Target, a bacterial Pleckstrin homology domain-containing protein from Bacillaceae: MKTILFEENQLVITLSGFELVLGLKHKIEVPYREIKDVSIEDVHQFLWKIYGTHVGASKYGYFKKDGVNYFMATSTHNGNLVLTLNNHKYDKIILEVDHVEDVLQQIQNKLRTHI

Starting nanobody binder, numbered sequentially along its chain: EVQLVESGGGLVQPGGSLRLSCAASGFYIIYSYMSWVRQAPGKGLEWIGRIMIDGSTNYNPSLKSLVTISRDNSKNTLYLQMNSLRAEDTATYYCARLNVRNVDDPFDAAIWGQGTTVTVSS

The predicted pose of the binder on its target:
Amino acid sequence: MKTILFEENQLVITLSGFELVLGLKHKIEVPYREIKDVSIEDVHQFLWKIYGTHVGASKYGYFKKDGVNYFMATSTHNGNLVLTLNNHKYDKIILEVDHVEDVLQQIQNKLRTHI
Amino acid sequence: EVQLVESGGGLVQPGGSLRLSCAASGFYIIYSYMSWVRQAPGKGLEWIGRIMIDGSTNYNPSLKSLVTISRDNSKNTLYLQMNSLRAEDTATYYCARLNVRNVDDPFDAAIWGQGTTVTVSS
């Protein structure tokens, strides 16, 4: 289960499904200023798993391709939230989230009002 | 994998009309701030207009009466309708996905197409 919390200066991504593998909650903090771009994309490209789980279309963890570092938490290829980041340990964060259109709009609103 | 491809350019007579298309792949136009820009031979870039996520449009005041931007979500395609074309409308036309941080700077786009050429000539 993925939860996105909108704080004043950052978004916080909490991944409770990941804790079954590691025994801990996994939490990713993303300052709005580090978000270069946000979109909904169909992500079909092959990524090299560095750490985590890759079963069928499901990807969970740290992946890499062509020098680009990805955090993945997806179970399908279609309709995923894609964050493109600057100065973050991940270059891209790709998430399957409920109500992805609403989440996208909230992030876009934060980016337009927080420089 | 994310791509914009313009089409529909060509030769058109003065006073004519033309509709350009911009097909998007890898992302969804309906959730994006999209823009049209043109460059006449030997000239700088000129902003034509943009379409916002809510469907509202803004145009370069000098072109406002001549152009209309629309989109078709089922085809994931952006359109530029141009009417009453003149020789000075001869240019390469580009579509772009704008940076959400700076939708007011049409030249700082997140993604650019490769362009389609329109020639207005007798």

All structures and binding effects described here were computed predictions, not laboratory measurements.

## G26Y, Y33P and N99D

The first mutant changed three binder residues with only slight contacts. In CDR1, G26 grazed target I40, E41 and D42, and Y33 grazed target Q108 and R112. In CDR3, N99 brushed target K36.

With these mutations, the complex was predicted to be far less stable, and the starting design remained the running best. No reliable binding pose emerged, so the loss could not be traced to one mutation.

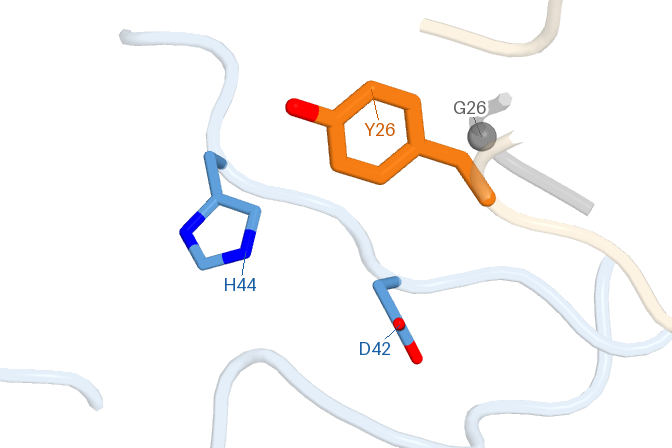
G26Y with target D42 and H44, showing the old side chain in gray, the new one in orange and target residues in blue. Dashes in these pictures mark polar contacts in a single prediction; the text goes by what most predictions agree on, which may be fewer bonds.

## Y33W, M52A and F107L

Binder Y33, at the fringe of target Q108 and R112, became tryptophan. M52 in CDR2 and F107 in CDR3, neither in regular contact with the target, became alanine and leucine.

These mutations yielded a binder predicted to be about equivalent to the running best, and were not kept. W33 lay against target R112, while A52 and L107 made no lasting contact. Any benefit from the larger ring may have been small or offset by the other mutations.

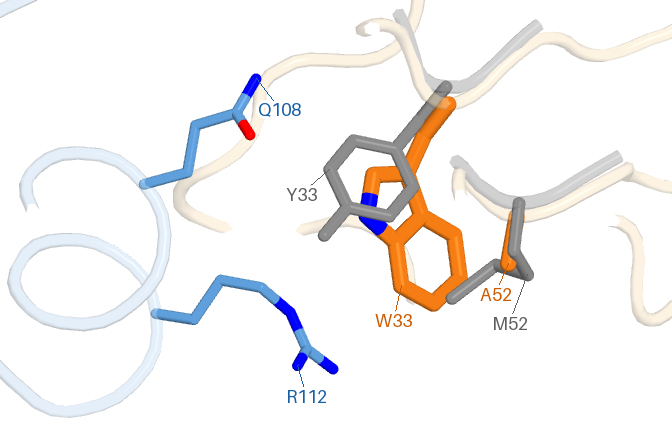
Y33W and M52A with target Q108 and R112.

## G26K

Binder G26, which only skimmed target I40, E41 and D42, became lysine.

Given G26K, the mutant was expected to surpass the running best in binding, and took its place. K26 formed a backbone-to-backbone hydrogen bond with target D42. Replacing flexible glycine may have steadied CDR1 against this target strand, and a positive charge plausibly suited its acidic residues.

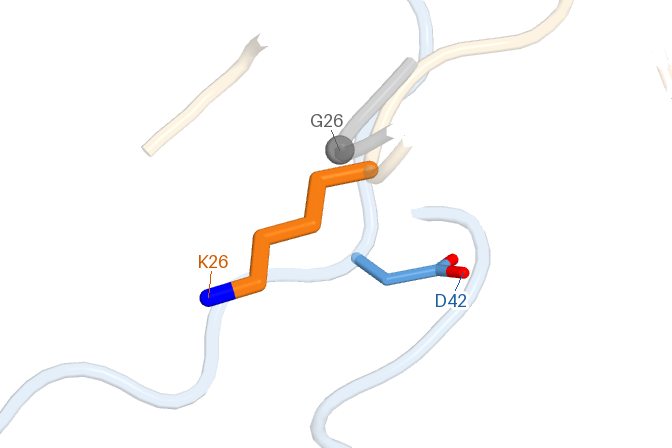
G26K with target D42.

## K26G and M52R

Binder K26, hydrogen-bonded to the backbone of target D42, reverted to glycine. M52, which had no consistent target partner, became arginine.

The binder bearing both mutations underperformed the running best in the prediction and was dropped. G26 only brushed target E41 and D42, and R52 found no partner. The lost hydrogen bond was a likely cause, mirroring G26K, although a cost from M52R could not be excluded.

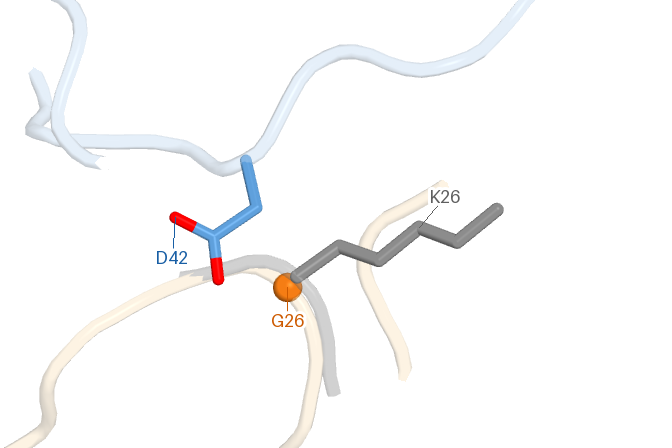
K26G with target D42.

## Y28V, Y31I and V103E

Two CDR1 tyrosines became smaller aliphatic residues, and V103 in CDR3 became acidic. Binder Y28 had rested on target I40 and D42, hydrogen-bonding to the latter. Y31 had covered target I40, E101 and L104, with a backbone hydrogen bond to Q108. V103 had grazed target R112.

Together, the mutations greatly weakened predicted binding and were discarded. The mutant had no dependable pose. Removing both rings around target I40 was a plausible cause, but their effects were not separated from that of V103E.

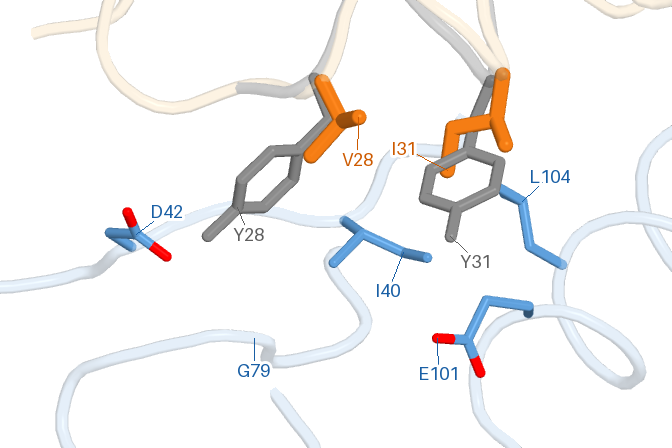
Y31I and Y28V, overlaid on the earlier design's pose, with target I40, D42, E101 and L104.

## Y28N

Binder Y28, which lay against target I40 and D42 and hydrogen-bonded to D42, became asparagine.

Once the binder acquired Y28N, the modelled complex was less stable, so tyrosine stayed. N28 scarcely reached target I40 and made no bond to D42. A new contact between binder R101 and target R33 did not compensate. Asparagine can form hydrogen bonds, but probably lacked the reach and broad surface of tyrosine.

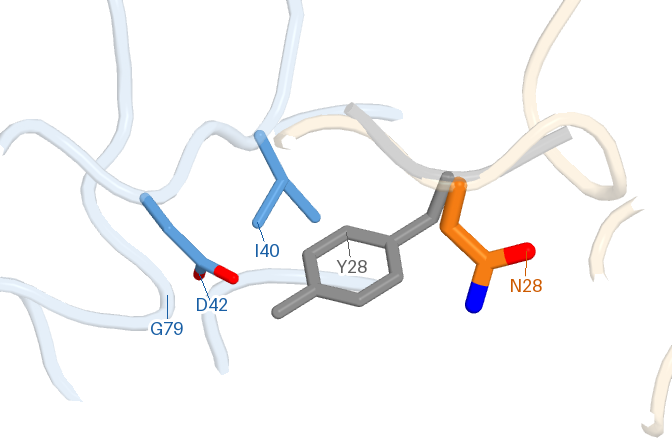
Y28N with target I40, D42 and G79.

## V100Q, R101V and A110N

All three mutations fell in CDR3. Binder V100 had nestled against target Q108, L111 and R112. R101 had hydrogen-bonded to the backbone of target Y32, I35 and H114 and leaned on L111, while A110 had brushed target D37.

Applied together, they yielded a far looser predicted binder, with no trustworthy pose, and were not kept. Valine cannot replace arginine's side-chain hydrogen bonds, and glutamine may have fitted poorly beside target L111, but neither effect was isolated.

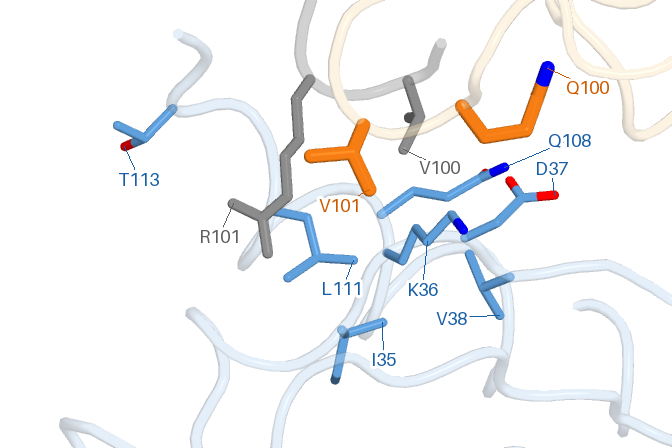
R101V and V100Q with target residues including I35, D37, Q108 and L111.

## I53Y

Binder I53 in CDR2, in marginal contact with target Q108, became tyrosine.

The mutant was expected to fall short of the running best in binding and was set aside. Y53 made no persistent contact with the target. Losing so faint a contact did not readily explain the result.

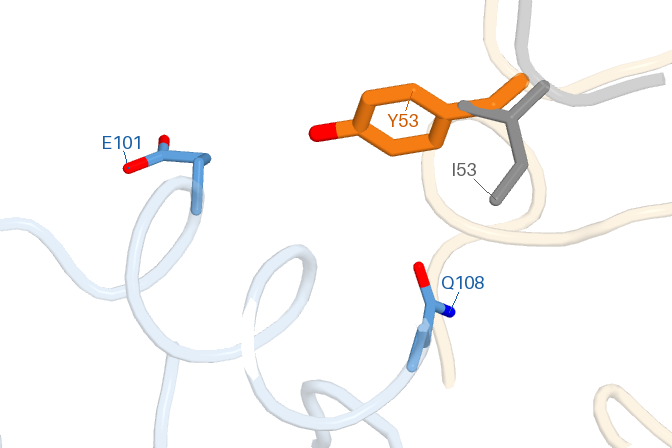
I53Y with target E101 and Q108.

## Y31T

Threonine replaced binder Y31, which sat against target I40, E101 and L104 and made a backbone hydrogen bond to Q108.

The binder bearing Y31T was predicted to underperform the running best by a wide margin, so tyrosine was retained. This mutation alone left no reliable pose. The ring probably acted as an anchor, spanning the target's I40 strand and L104 helix in a way that short threonine could not.

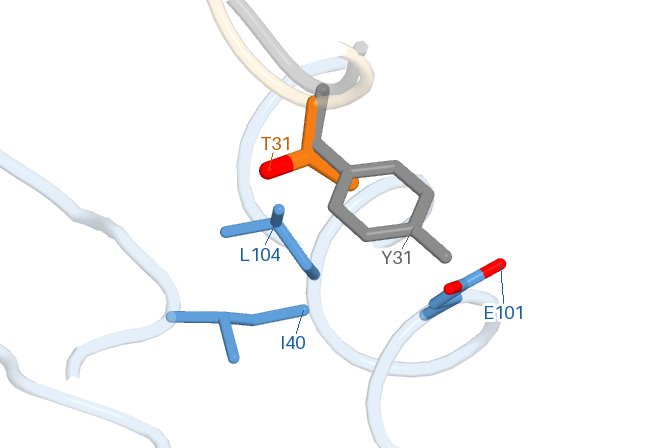
Y31T with target I40, E101 and L104.

## Y33W and M52E

Binder Y33, which rested on target R112 in the running best, became tryptophan. M52, still without a regular target contact, became glutamate.

The pair improved predicted binding and was carried forward. W33 lay across target Q108 and R112, and binder V100 gained a backbone hydrogen bond to R112. The broader ring probably covered the helix better. Y33W had brought no net gain alongside M52A and F107L, however, so E52 may have helped despite making no lasting contact, perhaps through longer-range charge effects.

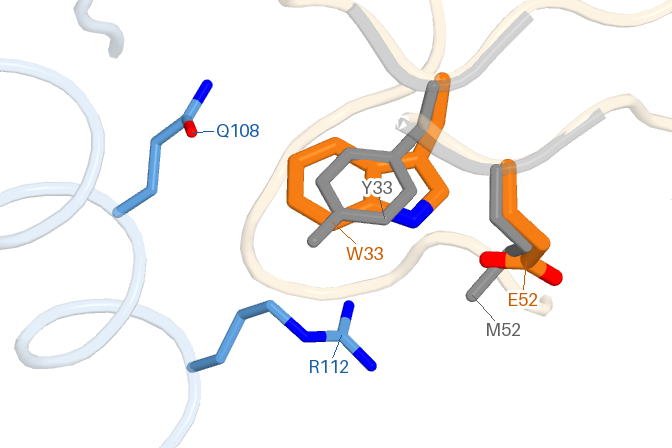
Y33W and M52E with target Q108 and R112.

## I53V, R97K and N102S

Three binder side chains were shortened. I53 had grazed target Q108. In CDR3, R97 had formed a salt bridge with target D37, and N102 had lacked a consistent partner.

With these mutations, the complex was computed to be far more stable, and the mutant became the running best. K97 kept the salt bridge, V53 lost its light contact, and S102 brushed target R112. Elsewhere, binder K26 settled against target H44 and binder N99 against target K36 and D37, while binder R101 left target L111. The loops seemed to have seated more closely overall, though no single mutation could be credited.

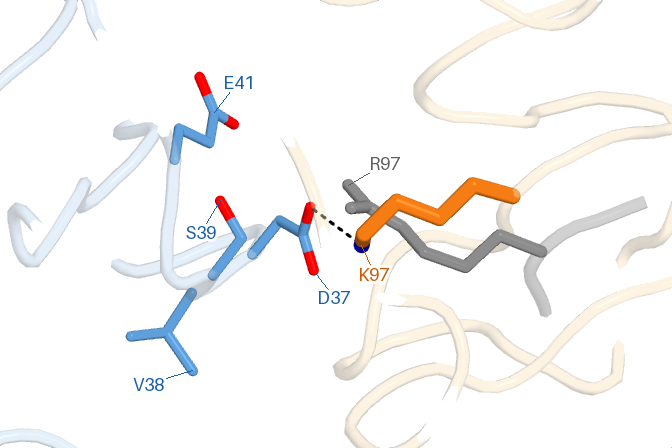
R97K with target D37, V38, S39 and E41.

## K26G, N99S and V103P

Before these mutations, binder K26 had touched target D42 and H44 and bonded to the D42 backbone. N99 had rested on target K36 and D37, and V103 on target R112.

The combination yielded a much looser binder in the prediction and was dropped. P103 still met target R112, but G26 kept only glancing contacts and S99 no steady ones. Binder V100 lost its backbone hydrogen bonds to target D37 and R112, and binder R101 left target R33. The smaller side chains, and perhaps proline's backbone constraint, appeared to loosen both loops.

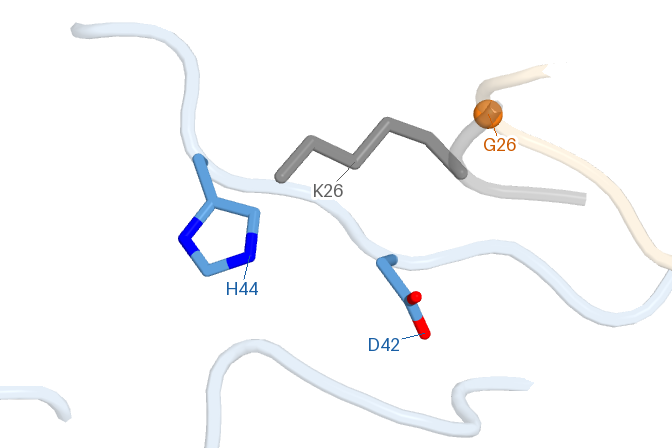
K26G with target D42 and H44.

## K26L, V100W and R101E

This mutant altered binder K26, the partner of target D42 and H44, and two central CDR3 residues. V100 had fitted against target Q108, L111 and R112, with backbone hydrogen bonds to D37 and R112. R101 had lain along target R33 and K36 and hydrogen-bonded to Y32, I35, K36 and R112.

Given these mutations, binding was expected to fall far short of the running best, which stood. No credible pose was found. Tryptophan may have been too bulky, and glutamate cannot donate arginine's hydrogen bonds to backbone carbonyls, but the individual costs were unresolved.

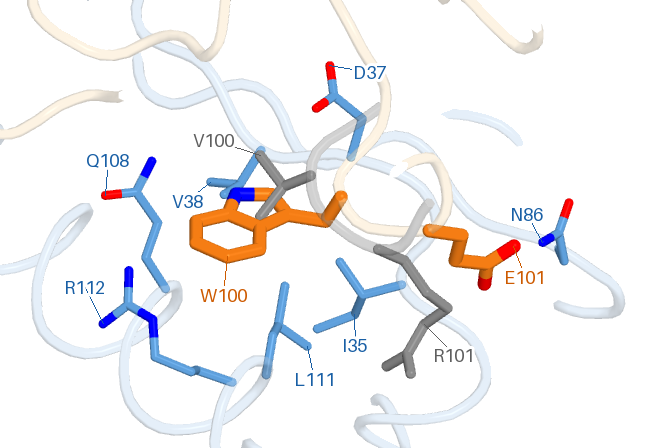
V100W and R101E with target residues including I35, D37, Q108, L111 and R112.

## V103I

Binder V103, which leaned on target R112, became the slightly larger isoleucine.

In the prediction, the binder bearing V103I performed much like the running best, and valine was kept. I103 made the same contact, suggesting that the extra carbon was tolerated but found little more to touch.

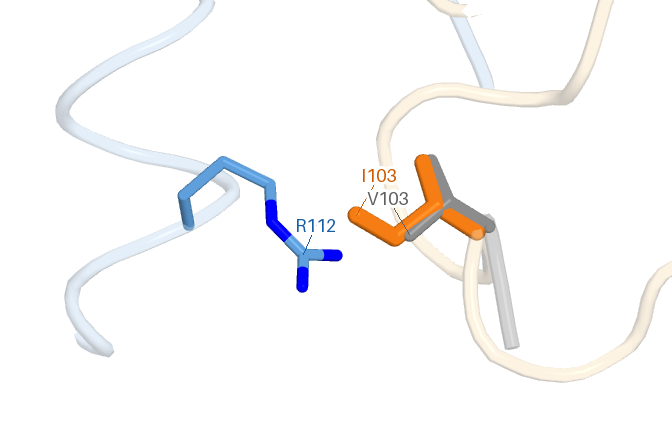
V103I with target R112.

## Y28M and K97H

Methionine replaced binder Y28, which covered target I40 and hydrogen-bonded to D42. Histidine replaced K97, the salt-bridge partner of target D37.

These mutations sharply weakened predicted binding and were discarded. The pose became too uncertain to interpret. Methionine lacks tyrosine's ring and hydroxyl, and histidine is shorter than lysine and mostly uncharged at neutral pH, so either or both may have removed a hold on the target strand.

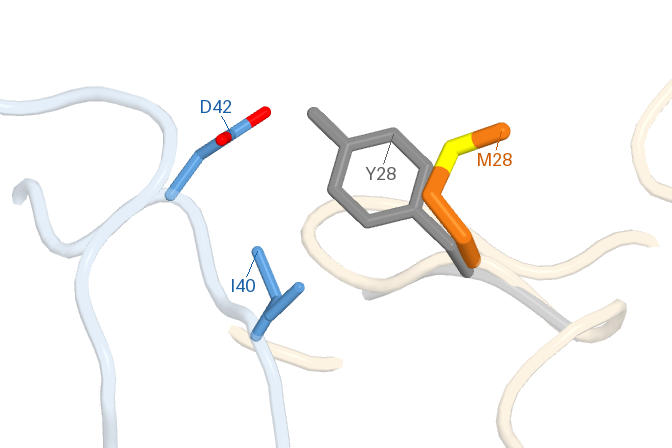
Y28M, overlaid on the earlier design's pose, with target I40 and D42.

## K26G, N99S and D108N

Binder K26, against target D42 and H44, and binder N99, against target K36 and D37, were trimmed again. D108 in CDR3, which had no regular target contact, became asparagine.

The resulting complex was predicted to be far less stable, leaving the running best unchanged. G26 retained the backbone bond to target D42 but lost the packing, and S99 met only target D37. Binder R101 lost its contact with target R33 and its backbone hydrogen bonds to K36 and R112. Both mutants combining K26G and N99S fared poorly, suggesting that side-chain packing at these positions mattered, although each carried a third mutation.

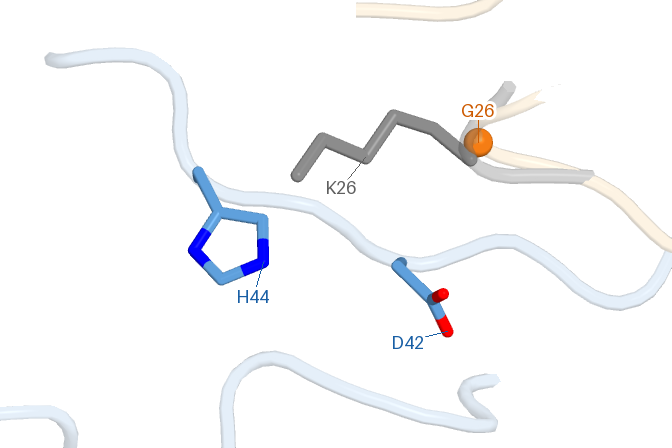
K26G with target D42 and H44.

## The overall best design

The best design carried G26K, Y33W, M52E, I53V, R97K and N102S. It had a confidently modelled interface and was predicted to bind far better than the start.

Final sequence: EVQLVESGGGLVQPGGSLRLSCAASKFYIIYSWMSWVRQAPGKGLEWIGRIEVDGSTNYNPSLKSLVTISRDNSKNTLYLQMNSLRAEDTATYYCAKLNVRSVDDPFDAAIWGQGTTVTVSS

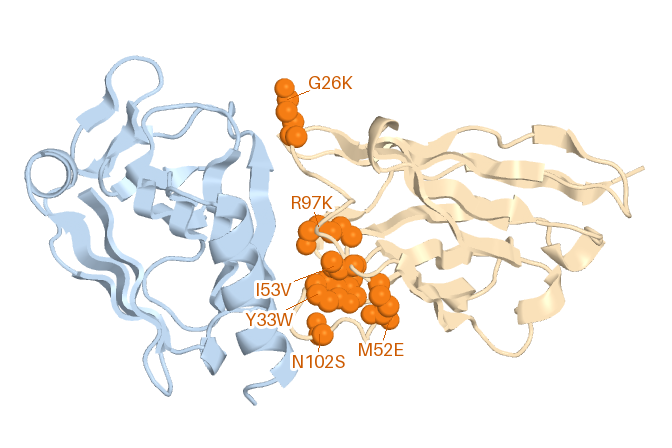
The final complex, with the target in pale blue, the binder in pale orange and side chains that differ from the start as orange spheres.

## What the predictions favored

The predictions favored a binder that gripped both the target's K36–D42 strand and its E101–R112 helix. The clearest preferences, each tested alone, were in CDR1: tyrosines at 28 and 31 around target I40, and lysine over glycine at 26 beside target D42. Tryptophan at binder 33 suited the helix, though its gain came only alongside M52E.

In CDR3, where the evidence came mostly from combined mutations, the favored binder had a positive residue at 97 for target D37, asparagine at 99 against target K36 and D37, compact valine at 100 against the helix, and arginine at 101 to bond with the target backbone. Valine and isoleucine served about equally at binder 103.

The predictions argued against shrinking binder Y28 or Y31, restoring glycine at 26 or placing tyrosine at 53. They also disfavored combinations that removed the charge at 97, shortened N99, or replaced V100 and R101.